User: The target is a Sel1 repeat family protein from Sphingomonas.

Target sequence: METRERAEAALAIFDADPEAALRTFLDLAESGMPWAMEAVAGYYERGTVVAADFGQAQDQYRRAIEAGSWAATIGYAKLLARHGHFDTCDTLLRDCAEQDFVPACFWLAWYRLKRSRSAATCREVRPLLERAADAGHPAAGIVLARLKLLGKFGFREIPAGLRQLSRAMDRSRADASGRHIALEGRIPAAG

Starting minibinder: YEEEVKKMTVEELILELVEIQASGNTSDEGANQARIVLEEIERKRPDNMKEIIAEVGERLVKQGYTKQSAKNISIMLHLLGGVD

Here is the predicted structure of the unmutated complex.
Amino acid sequence: METRERAEAALAIFDADPEAALRTFLDLAESGMPWAMEAVAGYYERGTVVAADFGQAQDQYRRAIEAGSWAATIGYAKLLARHGHFDTCDTLLRDCAEQDFVPACFWLAWYRLKRSRSAATCREVRPLLERAADAGHPAAGIVLARLKLLGKFGFREIPAGLRQLSRAMDRSRADASGRHIALEGRIPAAG
Amino acid sequence: YEEEVKKMTVEELILELVEIQASGNTSDEGANQARIVLEEIERKRPDNMKEIIAEVGERLVKQGYTKQSAKNISIMLHLLGGVD
């Protein structure tokens, strides 16, 4: 069975038989598959089938990154943020954003905003959100609209913020797939 | 309006924001109303925001939204509320 097919099969049974899914992910991770290492990290973070273990979750993400997965960098940043390691999360995402990795631009902005709602932080993250939105990152446009609506860039941009939000929401109602609002999966999607 | 918004629950505020957007009113007044509502959501910021957004999604389905449209709107509300 192709490794992608095995991963998809394990995801399909995850809810019904998470232990069987984990066995498949462990085997795929041992063969060097970075997204399987991310899946195993998820088990250790949540304590599913195995006892929760933050150190093991970190190790699995670091293995995936060393195997060349940029997606694993985002997953690791999210793990760090969920567990309060905000300085490490920021450093990791900043390094990737400096290399024009668009998802890192969005998540760096997101986590900086989560830590501070100041006008200075909003100005700092604006170019990150603009870069991501211009490259087609769908969530970046929504967050940017939020900041405009909250008046973080002055009263003259507030109506533009509403227009930006309204266009995005109208597209969401029309688009049954929801593709313009990207959310990360646990395993990199084929499309 | 501002005084009325302060009396609203977070669920009501979220529904009000959806209604402002759905009305198509992109005038300065509509934008100001959206700002006031969004600022109050941010001020109240309850610990159970994810649950509130899920309940709004269910209500939207009962109001005639498709399941996928209600899901998309819930995702956007999540992004507007600053939750993961």

All structures and binding outcomes here are computed predictions, not measurements. Where does the binder mutation Q68L stand relative to the start?

Reply: Far behind in predicted binding. Gln68, on binder helix 5, rests against target Ala176. The leucine candidate cannot be placed reliably on the target, so the cause is unclear.

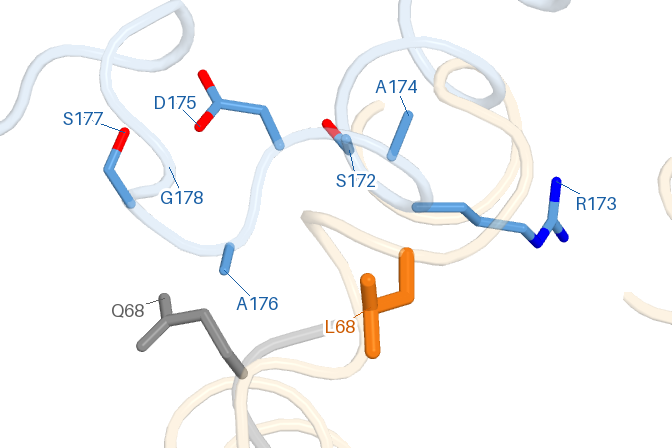
Q68L overlaid on the earlier pose near target Ala176, with the old side chain gray, the new one orange and target residues blue. Here and below, any dashes link polar atoms that lie close in one sampled model; a bond that most other predictions lack is treated as absent in the text.

User: Is L38I expected to keep, gain or lose binding?

Reply: Likely to lose a great deal. Leu38, on binder helix 3, nestles against target Arg146, Leu149 and Leu150. Isoleucine yields no dependable complex, suggesting that side-chain shape matters beyond hydrophobicity.

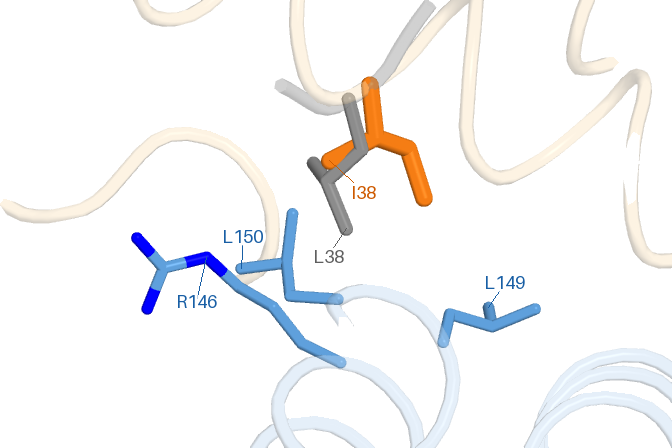
L38I beside target Arg146, Leu149 and Leu150.

User: Is R35K/R45I likely to hurt the interaction?

Reply: Yes, it is predicted to hurt badly. Binder Arg35 lies against target Leu149 and Ile158, while loop residue Arg45 sits near the target's like-charged Arg117 and Arg146. The new arrangement is uncertain, and neither mutation can be blamed alone.

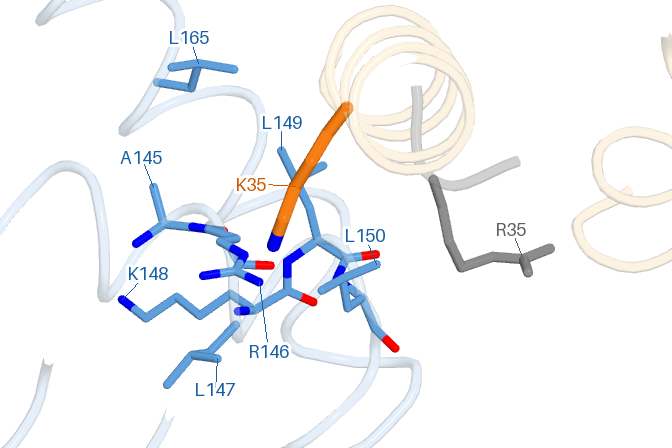
R35K overlaid on the earlier pose near target Leu149 and Leu150.

User: Where does L38Y stand?

Reply: Far behind the start, as modelled, with no settled pose. A bulky, polar-tipped ring may fit poorly where leucine meets target Arg146, Leu149 and Leu150.

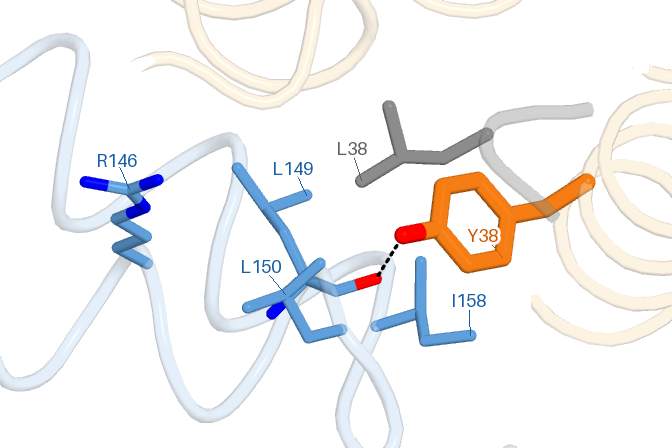
L38Y among target Arg146, Leu149, Leu150 and Ile158.

User: Should A31V keep, gain or lose binding?

Reply: It is expected to lose binding. Ala31, on binder helix 3, tucks against target Ile158, Pro159 and Leu162. Valine's placement is unresolved, but its extra bulk may crowd this patch.

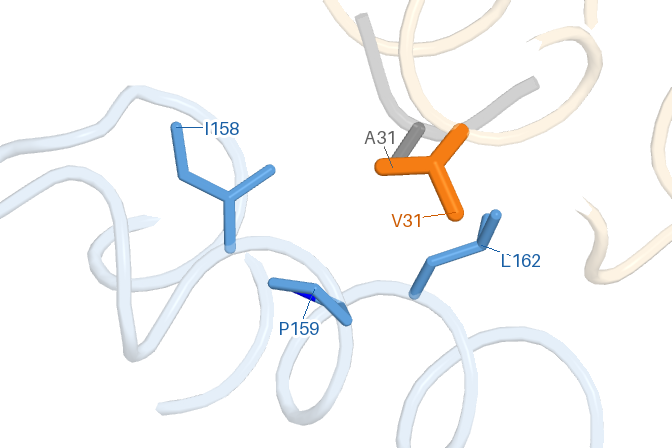
A31V facing target Ile158, Pro159 and Leu162.

User: Would E42D hurt?

Reply: No, predicted binding stays about the same. The shorter acid on helix 3 keeps both salt bridges, to target Arg117 and Arg146, though binder Gln68 leaves target Ala176. The start remains the current lead.

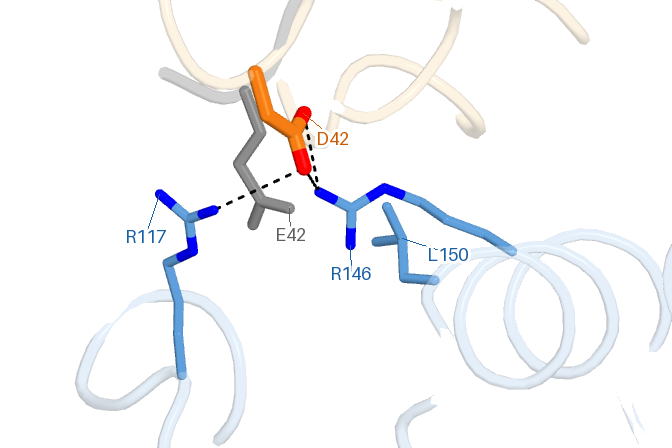
E42D with target Arg117, Arg146 and Leu150.

User: How does R35M/L79W compare with the current lead?

Reply: It is predicted to fall far behind. Besides Arg35, it replaces binder Leu79, which reaches from helix 5 to target Trp110, Ala139 and Ile142. No trustworthy pose emerges, and the two effects cannot be separated.

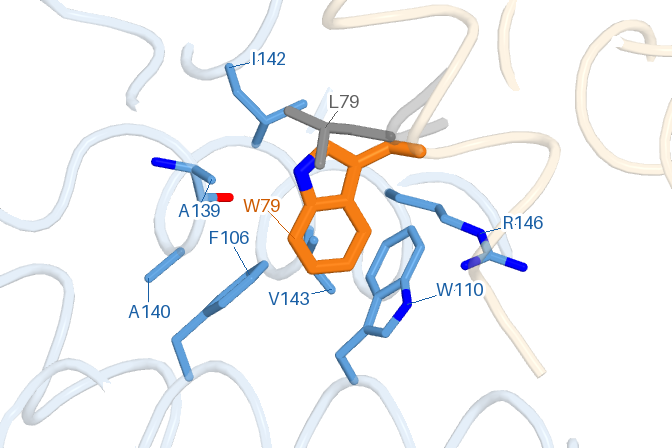
L79W overlaid on the earlier pose near target Trp110, Ala139 and Ile142.

User: Does N25V/L79Y keep, gain or lose binding?

Reply: A large loss is expected. Binder loop residue Asn25 only grazes target Leu162, whereas Leu79 occupies a hydrophobic patch. Without a reliable complex, the contacts cannot show which replacement matters.

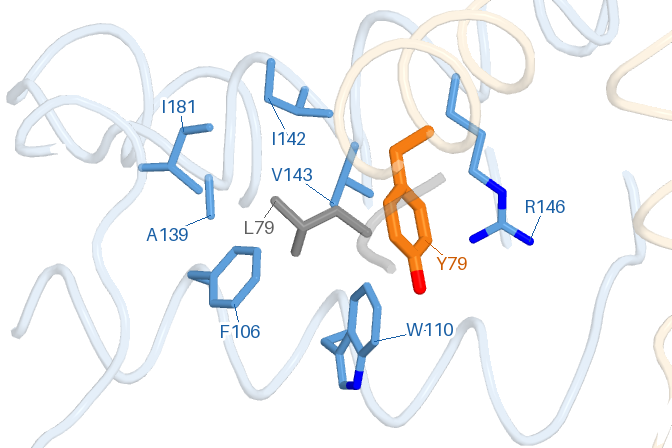
L79Y overlaid on the earlier pose near target Phe106, Trp110 and Ile142.

User: Is R35F likely to hurt?

Reply: Yes, severely, according to the prediction, which leaves the pose undetermined. Arginine's long, flexible chain may follow target Leu149 and Ile158 in a way a rigid ring cannot.

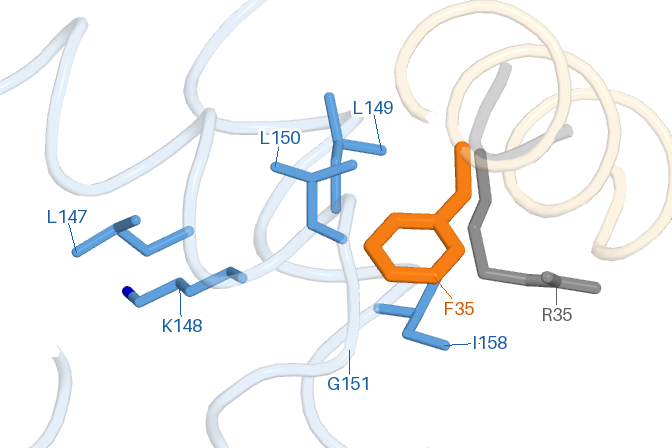
R35F overlaid on the earlier pose near target Leu149 and Ile158.

User: Where does L79Y alone stand?

Reply: Far ahead in predicted binding, and it becomes the current lead. The binder shifts, and tyrosine only brushes target Arg146 in place of leucine's contacts with Trp110, Ala139 and Ile142. On binder helix 2, Ile20 gains target Leu162 and Gln21 gains target Leu165. Meanwhile, binder Ile75 leaves target Ile181, and binder Asp84 loses its salt bridge to target Lys114.

The benefit may come from this reseating, since tyrosine's own contact explains little. The result also implicates N25V in the earlier pair's loss.

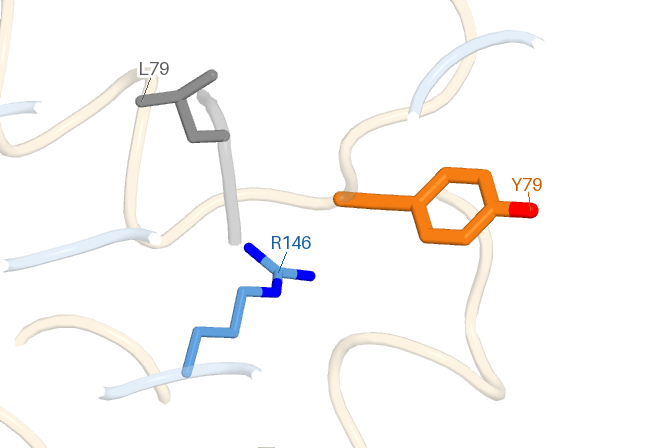
L79Y near target Arg146, with the old binder overlaid on the new pose.

User: Is S69Q/G81L expected to keep, gain or lose binding?

Reply: It is expected to gain, and both mutations join L79Y in the current lead. On binder helix 5, position 69 trades a hydrogen bond to the backbone of target Ser172 for a light touch on Arg173. Leu81 skims target Arg146, where glycine has no steady contact.

The pose shifts again, bringing binder Ile75 and Met76 against target Ile181. That hydrophobic packing may outweigh binder Glu42 leaving target Leu150 and binder Arg45 nearing the like-charged target Arg146. Neither mutation can take sole credit.

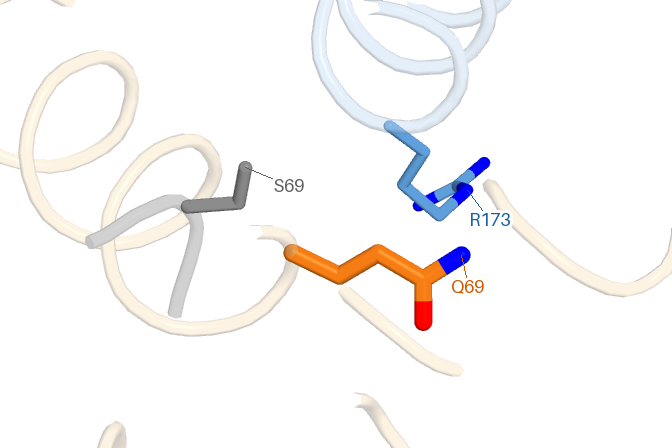
S69Q near target Arg173, with the old binder overlaid on the new pose.

User: Would R35L/Q68N hurt?

Reply: Yes, it is predicted to. Binder Leu35 meets target Leu150 instead of Leu149 and Ile158, while Asn68 replaces glancing contacts with a hydrogen bond to the backbone of target Ala176. Binder Ile20, Gln21 and Leu38 lose their respective packing with target Leu162, Leu165 and Arg146, perhaps more than one bond can repay.

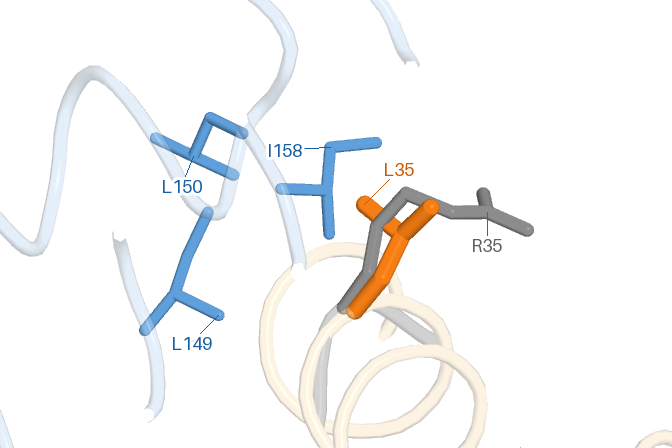
R35L beside target Leu149, Leu150 and Ile158.

User: Where does Q68E/G82D stand?

Reply: Level with the current lead, as modelled, so it is not kept. Binder Glu68 settles onto target Ala176, which glutamine only grazes. In the binder's loop, Asp82 retains glycine's backbone hydrogen bond to target Lys114 and adds salt bridges to Lys114 and Arg117. Such charge pairs may barely offset the cost of shedding water.

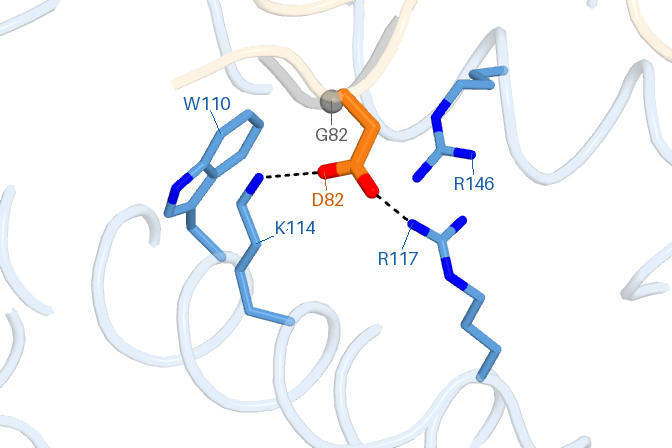
G82D with target Trp110, Lys114, Arg117 and Arg146.

User: Should E39L keep, gain or lose binding?

Reply: It is predicted to keep it. Leucine on helix 3 turns a faint contact with target Leu150 into hydrophobic packing, apparently too little to matter. The current lead stands.

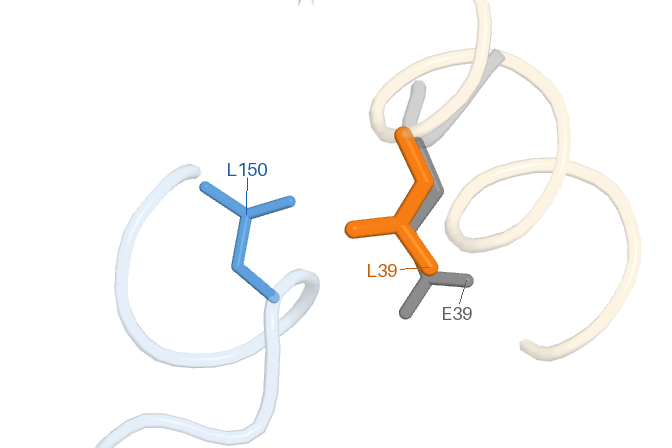
E39L next to target Leu150.

User: Is G82D alone likely to hurt?

Reply: No, the computed interaction is about the same. A salt bridge to target Arg117 replaces the backbone hydrogen bond to target Lys114, plausibly an even trade. Glycine stays.

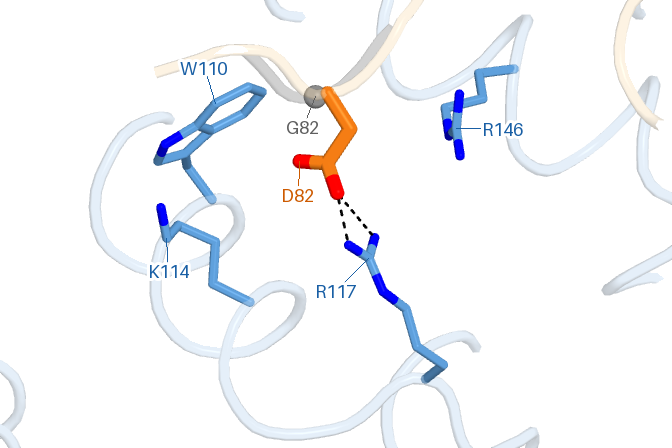
G82D near target Trp110, Lys114, Arg117 and Arg146.

User: How does E42N compare?

Reply: Level in predicted binding, and it is not carried forward. Asparagine gives up the salt bridge to target Arg146 and just reaches Leu150, while binder Tyr79 gains target Ile142. Either the bridge contributes little or the new packing compensates.

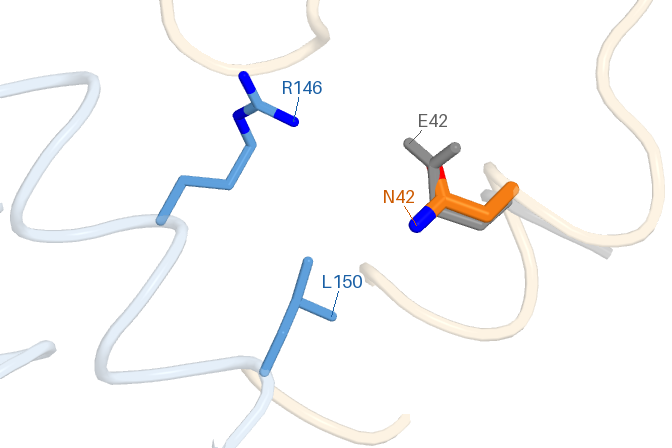
E42N beside target Arg146 and Leu150.

User: Does A31I/Q69D keep, gain or lose binding?

Reply: It is expected to lose heavily. Binder Ile31 still meets target Ile158, Pro159 and Leu162, and Asp69, like glutamine, hardly reaches target Arg173. Binder Tyr79 gains target Ile142, but binder Ile20, Thr26 and Arg35 lose target Leu162, Arg163 and Leu149, respectively. Isoleucine may wedge the surfaces apart, consistent with A31V, though Q69D could contribute.

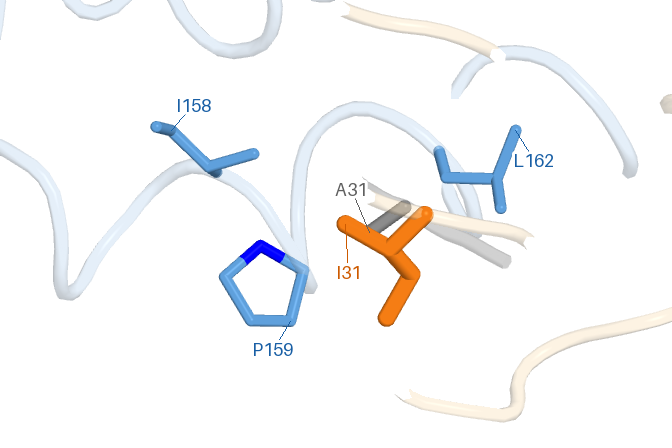
A31I facing target Ile158, Pro159 and Leu162.

User: Which candidate is best overall?

Reply: The one carrying S69Q/L79Y/G81L, predicted to bind far better than the start through a confidently modelled interface.

Its sequence: YEEEVKKMTVEELILELVEIQASGNTSDEGANQARIVLEEIERKRPDNMKEIIAEVGERLVKQGYTKQQAKNISIMLHYLLGVD

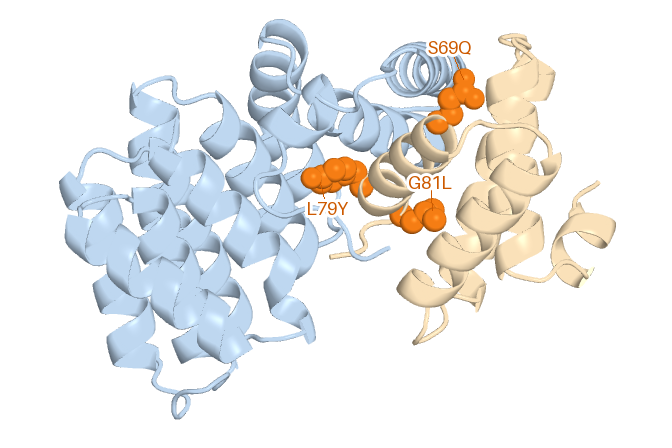
The final complex, with the target pale blue, the binder pale orange and the side chains changed by S69Q/L79Y/G81L as orange spheres.

User: What does this target want from a binder?

Reply: The predictions favor broad hydrophobic packing edged by hydrogen bonds. On binder helix 3, they prefer small Ala31 against target Ile158, Pro159 and Leu162, long Arg35 across target Leu149 and Ile158, and Leu38 against target Arg146, Leu149 and Leu150.

On helix 5, they favor the Gln69 and Leu81 pair together with aromatic Tyr79, which in the final complex lies against target Phe106, Trp110 and Ala139. The binder's nonpolar Ile73, Ile75, Met76 and Leu80 cover target Ile142, Leu165, Met169 and Ile181. Two binder amides supply hydrogen bonds: Gln21 to target Asp170 and Arg173, and Asn72 to target Ser172 and Asp175. Those six positions are untested, so their roles rest on modelled contacts alone.

The predictions argue against enlarging binder Ala31, reshaping Leu38, replacing Arg35, putting leucine at 68 or pairing valine at 25 with Tyr79. Binder positions 39, 42 and 82 tolerate the mutations tried, but extra salt bridges from position 82 bring no predicted gain.